Target, a MoaD/ThiS family protein from Candidatus Lokiarchaeota archaeon: MIMKVEILYFADFKDITGKDREFLELKENTVEGLTSEILSKYNPLKNLIWDEEIKKLKGNISIVINDKLITDKNKGETELIDGDKVAFLLPFAGG

Starting antibody Fv, with each chain numbered sequentially: VH: QVQLVQSGGGLVKPGGSLRLSCAASGFTFSRNIMSWIRQAPGKGLEWVSDIDLGDGSTEYADFVKGRLTISRDNVKNSMYLHMNSLRVEDTAVYYCARGLFRLDVWGQGTLVTVSA VL: EIVMTQSPGTLSLSPGETATLSCRASQMVFGIGVAWYQQRRGQAPRLLIYGASIRDTDTPDRFRGSGSGTDFILTISRLEPEDFAVYYCQYLLNGVITFGQGTKLEIK

The two are predicted to dock like this:
């Protein structure tokens, strides 16, 4: 597989990874595949985005692909292709 | 190389029509969102419209009021701004740009002049 | 509707100095929607900073974005001659982009 995506690190993600962005090769071409790669590389990210009880992304995490917000309930199953730019967003704090 | 090349501007009388074009290369066109931004002479930037090139959904600024319509042709990797019922206040340089959260690639700009 | 108000309108400085440009939102906003653009005379705008603080690939490290809530700052250290330009902040909400009115950074 020669699928590469760009992941963008905002806020706490940047603090944990020490990076603004990164290119990753994926074994699985989905958001969950990407999640598996970044969690294996940066274990502390589990606390921000991963629900260990149900083995899925936390329900309050939003995904952006090529500046488009993904609102699908099954966001982990969203397909990625070579060249996609992906970001994970934390829940918003109200005022 | 990622590139946006614009065409289609010019001089038109009030009430007239023009079509602006933005041809893209170097990236997967249909996976992106594209925007139109305008700048009147000596003024700041003003967002006009954006389109999701995948599903075709659009957003427009309130001042557009149905006079300007954004569209795309994913075979030609091109985005268009269809301009109708033009007014003098529509005189501006019109830019196409890739994105929403970050407008990371810009076309060179196309001047539209609306004058009697 | 969110209004982005930039200050000052014009900032006159010399090369080598540090510029501080302000962008204030009319209500609390999220940093992911905040970006900064540079426009040199006669050119298209160019992205400098996105997500409030992340430099675009070609942005020199003397450009720094910061802020949260309603107050966002672009700091330009060690000003170079090519930095004298107009700067715009941007916010994105629900598919709608709003720009600030711009700050002109001019040579003293």
């Amino acid at each position: 597989m020669i699928m590469k995506v760009e992941i963008l690190y905002f806020a706490d993600f940047k603090d944990i990874t020490g990076k603004d962005r990164e290119f990753l090769e994926l074994k699985e071409n989905t958001v969950e595949g990407l999640t598996s790669e970044i969690l294996s590389k940066y274990n502390p990210l589990k606390n921000l985005i991963w629900d260990e009880e149900i083995k899925k992304l936390k329900g309050n995490i939003s995904i952006v692909i090529n500046d488009k917000l993904i609102t699908d309930k099954n966001k982990g199953e969203t397909e990625l292709i070579d060249g996609d730019k992906v970001a994970f967003l934390l829940p918003f704090a109200g005022g | 190389q990622v590139q946006l090349v614009q065409s289609g501007g010019g001089l038109v009388k009030p009430g007239g029509s023009l079509r602006l074009s933005c041809a893209a290369s170097g990236f997967t066109f249909s996976r992106n969102i594209m925007s139109w931004i305008r700048q009147a002479p000596g003024k700041g930037l003003e967002w006009v419209s954006d389109i999701d090139l995948g599903d075709g959904s659009t957003e427009y600024a309130d001042f557009v009021k149905g006079r300007l319509t954004i569209s795309r042709d994913n075979v030609k990797n091109s985005m268009y701004l269809h301009m109708n019922s033009l007014r003098v206040e529509d005189t501006a340089v019109y830019y196409c740009a890739r994105g929403l959260f970050r407008l990371d690639v810009w076309g060179q700009g196309t001047l539209v002049t609306v004058s009697a | 509707e969110i209004v982005m108000t930039q200050s000052p309108g014009t900032l006159s400085l010399s090369p080598g100095e540090t510029a501080t440009l302000s962008c204030r939102a009319s209500q609390m906003v999220f940093g992911i929607g905040v970006a900064w653009y540079q426009q040199r005379r006669g050119q298209a705008p160019r992205l400098l900073i996105y997500g409030a603080s992340i430099r675009d690939t070609d942005t020199p490290d003397r450009f720094r974005g910061s802020g949260s809530g309603t107050d966002f700052i672009l700091t330009i250290s060690r000003l170079e001659p090519e930095d004298f330009a107009v700067y715009y902040c941007q916010y994105l909400l629900n598919g709608v982009i709003t720009f600030g009115q711009g700050t002109k950074l001019e040579i003293k």

All structures and binding outcomes described here are computed predictions, not measurements.

## Design 1

Heavy I33A + heavy R102S + light V29N ranks worse than the starting Fv, which remains the template. Heavy Ala33 loses the isoleucine's packing against target Lys68, and the salt bridge from heavy Asp55 to that lysine disappears. Heavy Ser102 replaces a like-charge approach to target Lys85 with a hydrogen bond, while light Asn29 only grazes target Phe92. The losses around Lys68 may outweigh the gains, although the mutations cannot be judged separately.

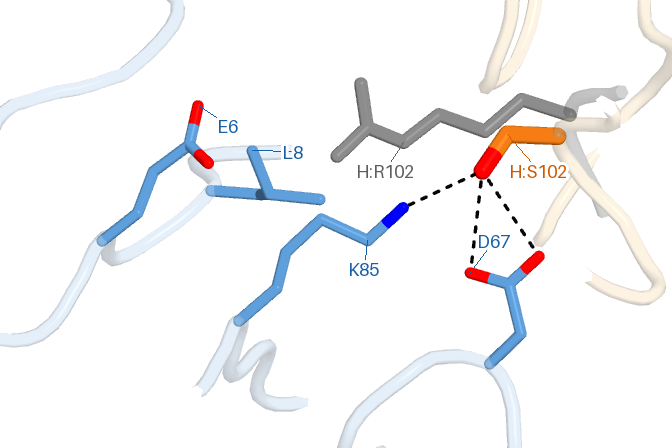
Heavy R102S near target Asp67 and Lys85, with the old side chain in gray, the new one in orange and target residues in blue. In every panel, a dashed line is a polar contact in that particular model; the text goes by what most predictions agree on, which may be fewer bonds.

## Design 2

Light F30N is predicted to be beneficial and gives the new template. The smaller, polar asparagine rests against target Phe92 as the phenylalanine did, so this contact does not require an aromatic ring. Elsewhere, heavy Arg102 stops packing against target Lys85. Neither observation clearly explains the improvement.

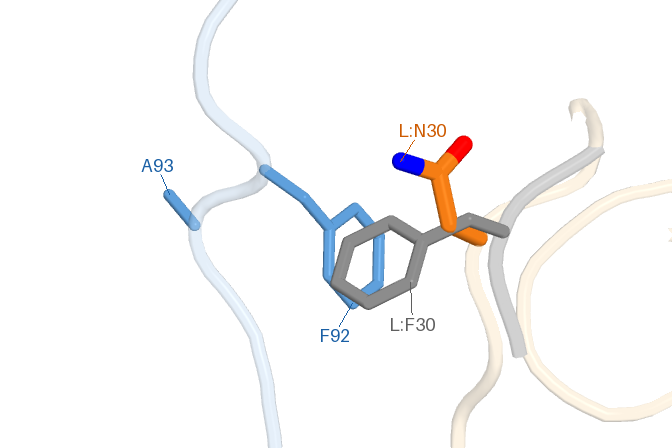
Light F30N beside target Phe92 and Ala93.

## Design 3

Heavy L100Q + heavy R102E is a far poorer predicted binder. In the template, both positions form backbone hydrogen bonds to target Asp67. The mutant cannot be placed reliably on the target, so its contacts are unknown. Repulsion between the new glutamate and Asp67 is one possible cause.

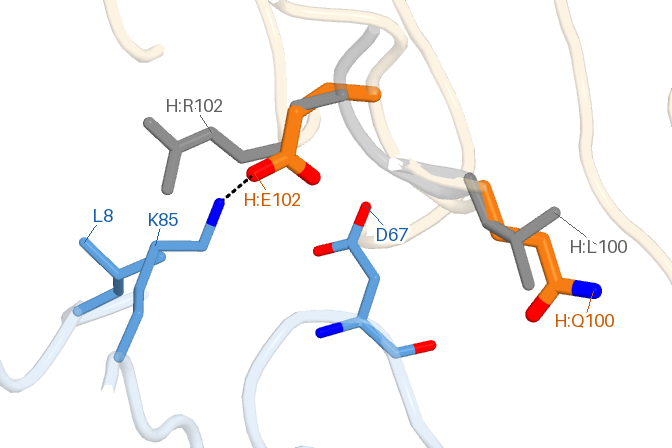
Heavy L100Q and R102E with target Leu8, Asp67 and Lys85.

## Design 4

Heavy N32Y ranks worse than the template. Tyrosine turns a marginal contact with target Asn66 into real packing, and heavy Leu53 now meets target Lys68. However, heavy Asp55 loses its salt bridge to that lysine, which may cost more than the added packing returns in this background.

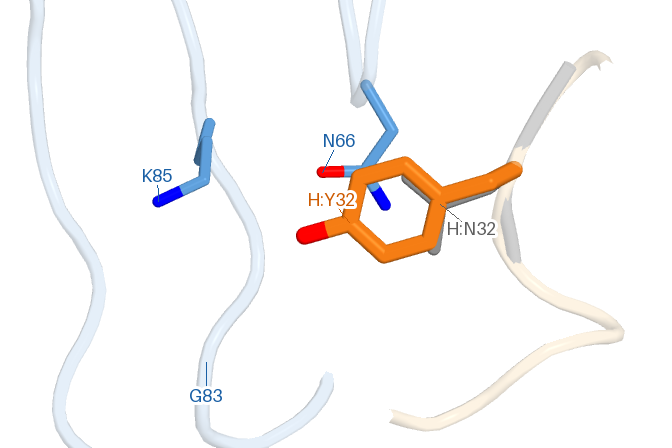
Heavy N32Y near target Asn66, Gly83 and Lys85.

## Design 5

Heavy L53W + light I32F is a better predicted binder and becomes the template. Heavy Leu53 has no stable contact, whereas tryptophan lies against target Ile65, Asn66, Lys68 and Ile70. It hydrogen-bonds to the backbone of Ile65 and Asn66 and, through its own backbone, to Lys68. An indole offers both a broad face and an NH donor, which appears to suit this stretch. Light Phe32 keeps the isoleucine's contacts with target Phe10 and Leu89 and extends across the hydrophobic patch to Val64. Either mutation, or both, could supply the gain.

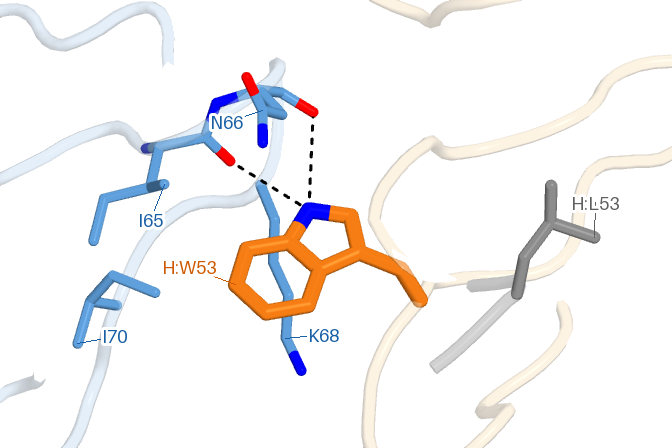
Heavy L53W with target Ile65, Asn66, Lys68 and Ile70.

## Design 6

Heavy W53T + heavy R102F is predicted to be strongly deleterious. Threonine retains none of the tryptophan's contacts. Heavy Phe102 keeps the backbone hydrogen bond to target Asp67 and packs against Leu8 and Lys85, but gives up the arginine's salt bridge to Asp67. The new packing and the removal of a positive charge near Lys85 apparently fall well short of compensating.

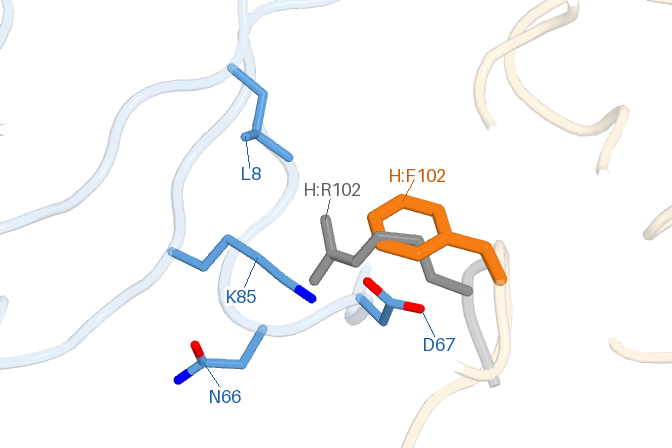
Heavy R102F among target Leu8, Asn66, Asp67 and Lys85.

## Design 7

With heavy W53T + heavy R102S + light N30E, the Fv ranks worse. Heavy Thr53 again fails to engage the target, and heavy Ile33 loses contact with target Asp67. Heavy Ser102 preserves the backbone hydrogen bond to Asp67 without the salt bridge, and light Glu30 still lies against target Phe92. Loss of the tryptophan, shared with design 6, is a plausible common cause.

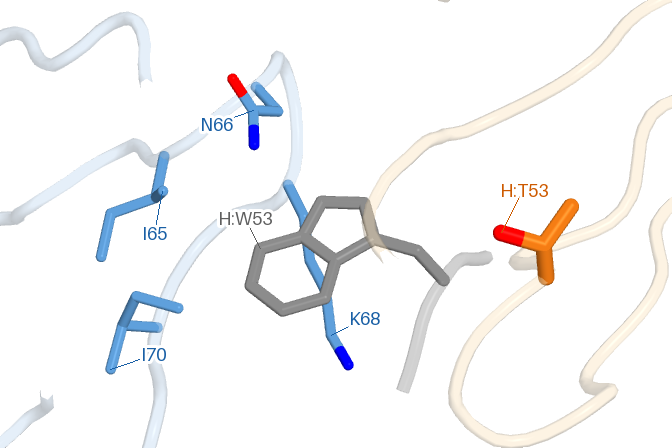
Heavy W53T beside target Ile65, Asn66, Lys68 and Ile70.

## Design 8

Light R55P is predicted to be neutral and is not carried forward. This position hydrogen-bonds to target Arg21 through its backbone, and proline preserves the bond. The arginine side chain therefore seems to contribute little.

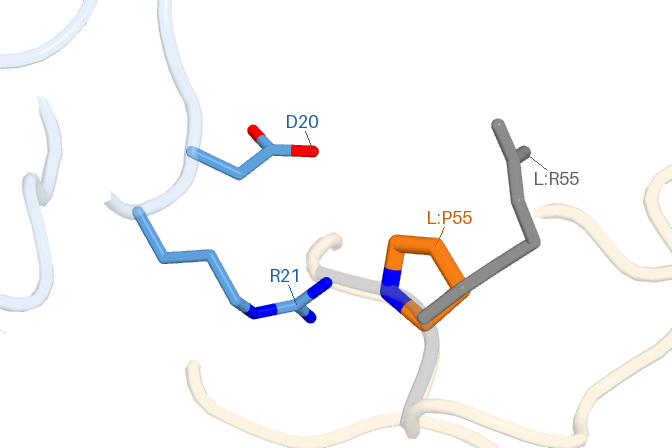
Light R55P next to target Asp20 and Arg21.

## Design 9

Heavy D52T + light S53K ranks about level with the template, which is retained. Heavy Thr52 loses the aspartate's packing against target Lys68, and light Lys53 loses the serine's faint contact with target Lys14. Heavy Arg31 gains a hydrogen bond to the backbone of target Glu79. These changes may be individually minor or may cancel.

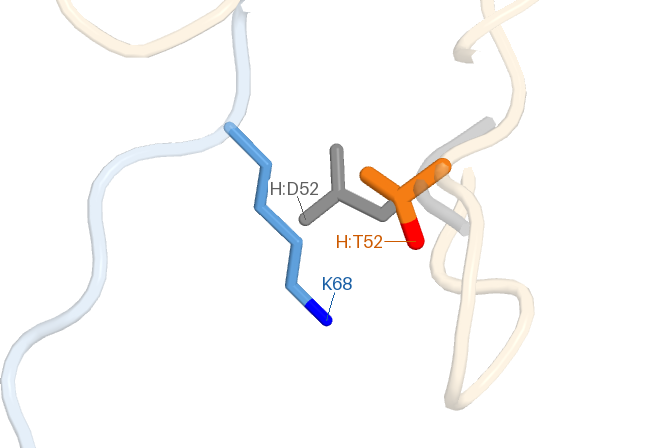
Heavy D52T with target Lys68.

## Design 10

Heavy N32Y + heavy R102S + light L92A ranks better, and all three mutations enter the template. Heavy Tyr32 packs against target Asn66, which the asparagine only brushes. Heavy Ser102 keeps the backbone hydrogen bond to target Asp67 and loses the salt bridge, but target Lys85 is relieved of nearby positive charge from both heavy Arg102 and heavy Arg98. Light position 92 has no stable target contact before or after, though light Phe32 now also reaches target Ala87.

Reduced repulsion and closer hydrophobic packing may explain the gain. Because heavy N32Y ranks worse alone in design 4, its effect either depends on context or is outweighed here.

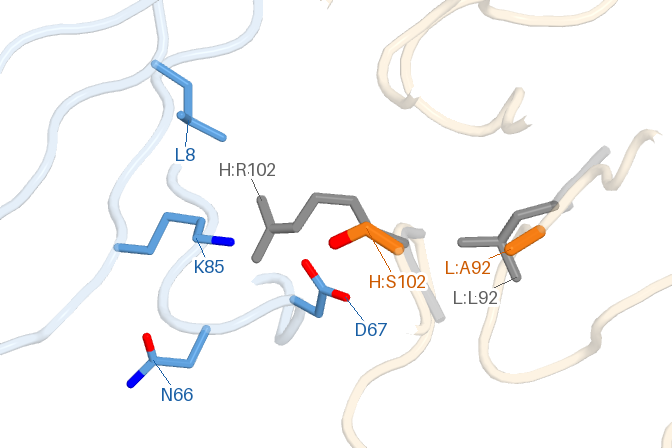
Heavy R102S and light L92A, with target Leu8, Asn66, Asp67 and Lys85.

## Design 11

Heavy F101I + light F32R gives a much poorer predicted binder. Heavy Ile101 holds on to target Asp67 but no longer reaches Val64. Light Arg32 still meets target Phe10 and Leu89 but loses Val64 and Ala87. Removing both rings from Val64 while bringing a charge to this hydrophobic surface probably accounts for the drop.

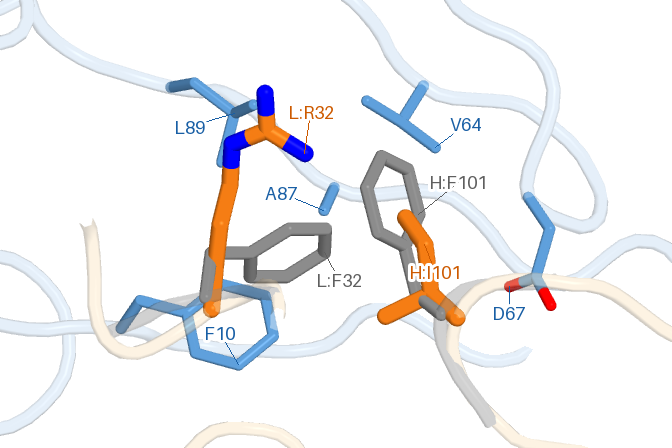
Heavy F101I and light F32R with target Phe10, Val64, Asp67, Ala87 and Leu89.

## Design 12

Heavy W53L + light F32I + light A92L, which restores three starting residues, ranks far worse. Of the tryptophan's packing and hydrogen bonds, heavy Leu53 keeps only the packing against target Lys68. Light Ile32 loses target Val64 and Ala87, and light Leu92 forms no stable contact. The result mirrors design 5 and suggests that the aromatic pair fills these sites better than the aliphatic pair.

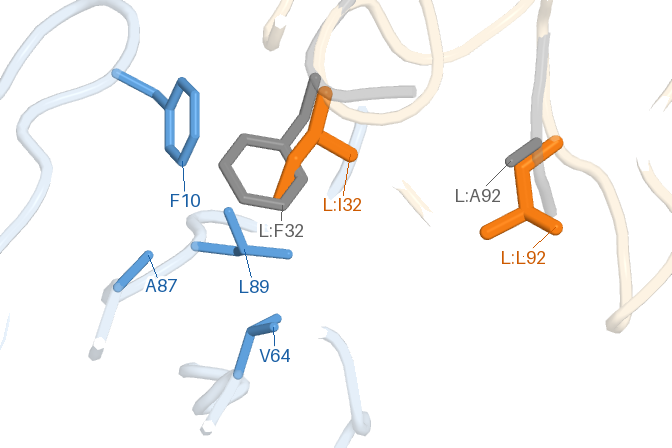
Light F32I and A92L, with target Phe10, Val64, Ala87 and Leu89.

## Design 13

Light N30Y + light G31Y is predicted to be deleterious. Light Tyr30 keeps the contact with target Phe92, adds Leu89 and hydrogen-bonds to the backbone of Leu90. Light Tyr31 packs against target Phe10 and Ala11, where glycine only skims Phe10. These richer contacts do not explain the outcome, though two bulky rings might strain the loop.

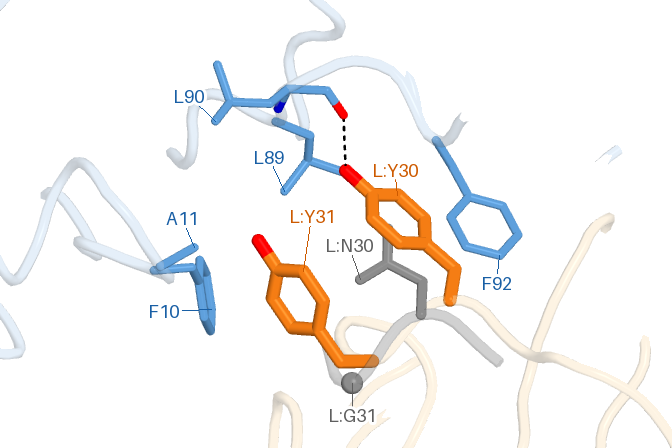
Light N30Y and G31Y near target Phe10, Ala11, Leu89, Leu90 and Phe92.

## Design 14

Heavy R31F + heavy F101Y + light T57I ranks far worse than the template. Heavy Phe31 retains the backbone hydrogen bond to target Asn66 and the packing against Ile81, but cannot form the salt bridge to Asp84. Heavy Trp53 also stops packing against Asn66. Heavy Tyr101 reproduces the phenylalanine's contacts, and light Ile57 trades a faint contact with target Arg21 for packing against Phe23. The missing salt bridge is a likely contributor, but this design does not isolate it.

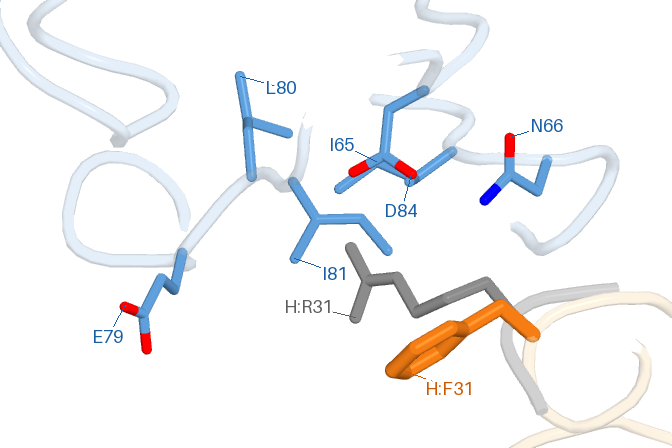
Heavy R31F near target Asn66, Ile81 and Asp84.

## Design 15

Heavy R31Y alone is predicted to be strongly deleterious. Tyrosine maintains the arginine's contacts with target Asn66 and Ile81, yet the Asp84 salt bridge is lost, as is the packing of heavy Trp53 against Asn66. A change at this position is thus sufficient for a large drop, and a hydroxyl appears to be no substitute for the charge.

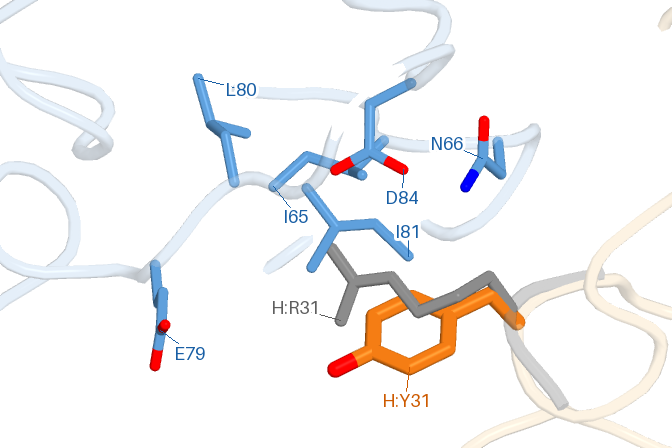
Heavy R31Y with target Asn66, Ile81 and Asp84.

## Design 16

Heavy R31V is also a far poorer predicted binder. Valine keeps and loses the same contacts as tyrosine. Since small aliphatic and large aromatic side chains fare alike, the missing charge opposite target Asp84 is a more convincing cause than bulk.

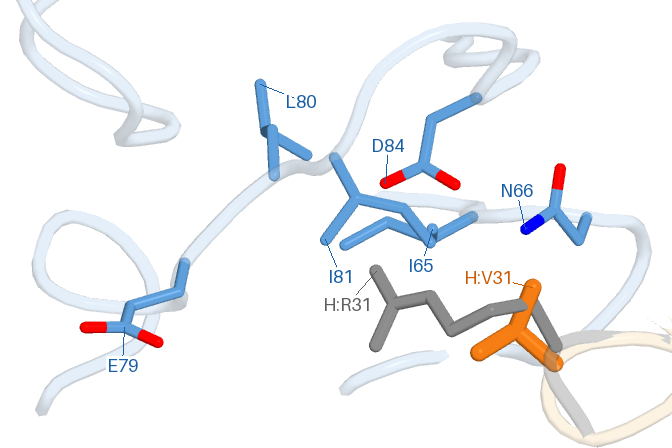
Heavy R31V beside target Asn66, Ile81 and Asp84.

## Design 17

Heavy R31K + light S53D ranks worse. Lysine preserves the arginine's contacts, including the salt bridge to target Asp84, and light Asp53 turns a marginal contact with target Lys14 into a salt bridge. The drop is smaller than with uncharged residues at heavy position 31, consistent with a need for positive charge. The contacts do not explain the remaining deficit, which could come from either mutation.

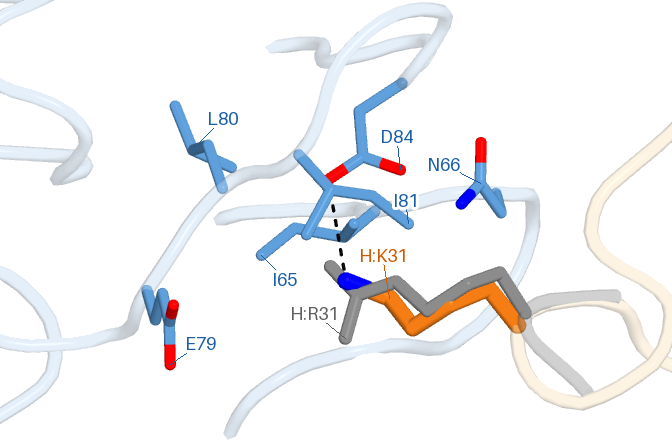
Heavy R31K alongside target Asn66, Ile81 and Asp84.

## Design 18

Heavy G99N is predicted to be highly deleterious. Like the glycine, the asparagine has only glancing contact with the target, but heavy Leu100, Phe101 and Ser102 all lose their backbone hydrogen bonds to target Asp67. New packing of heavy Leu100 against target Asn66 and Lys85, and of heavy Phe101 against target Leu8, suggests a rearranged loop. Glycine probably permits the conformation that holds Asp67.

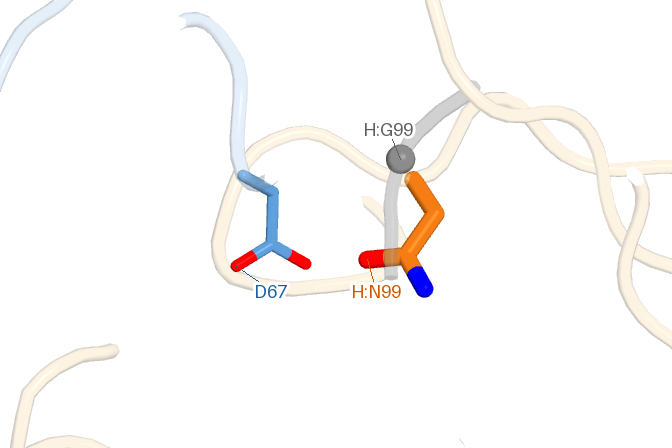
Heavy G99N next to target Asp67.

## Final design and target preferences

Design 10 is the best overall and a far better predicted binder than the starting Fv, with a confidently modelled interface. It carries heavy N32Y + L53W + R102S and light F30N + I32F + L92A.

Final sequence: VH: QVQLVQSGGGLVKPGGSLRLSCAASGFTFSRYIMSWIRQAPGKGLEWVSDIDWGDGSTEYADFVKGRLTISRDNVKNSMYLHMNSLRVEDTAVYYCARGLFSLDVWGQGTLVTVSA VL: EIVMTQSPGTLSLSPGETATLSCRASQMVNGFGVAWYQQRRGQAPRLLIYGASIRDTDTPDRFRGSGSGTDFILTISRLEPEDFAVYYCQYALNGVITFGQGTKLEIK

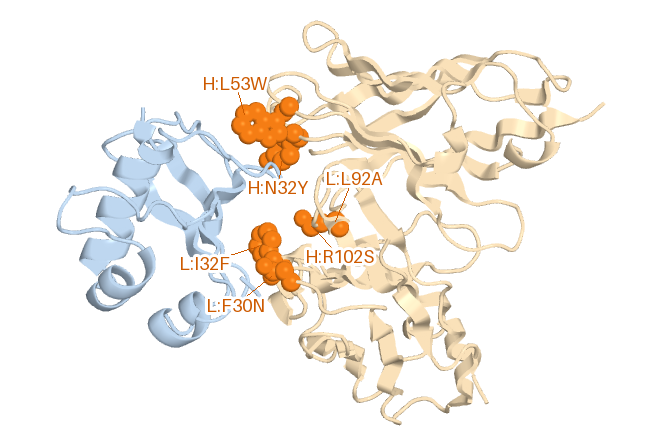
The whole final complex, with the target in pale blue, the binder in pale orange and side chains that differ from the start as orange spheres.

The predictions favor a heavy chain that surrounds the target's Asn66–Lys68 loop and pairs with its Asp84. The clearest preferences, each isolated by single mutations, are arginine at heavy 31, opposite Asp84, and glycine at heavy 99, which appears to let the backbone of heavy 100–102 hold Asp67. Combined mutations support tryptophan at heavy 53, along target Ile65, Asn66 and Lys68, and phenylalanines at heavy 101 and light 32, which together cover target Phe10, Val64, Ala87 and Leu89. A small, neutral serine is accommodated at heavy 102, near target Lys85, and asparagine is preferred to phenylalanine at light 30.

The predictions disfavor uncharged residues at heavy 31 and disruption of the backbone hydrogen bonds to target Asp67. Judging from combined mutations, they also argue against a smaller residue at heavy 53, glutamate at heavy 102, arginine at light 32 and paired tyrosines at light 30 and 31, even though those tyrosines add contacts.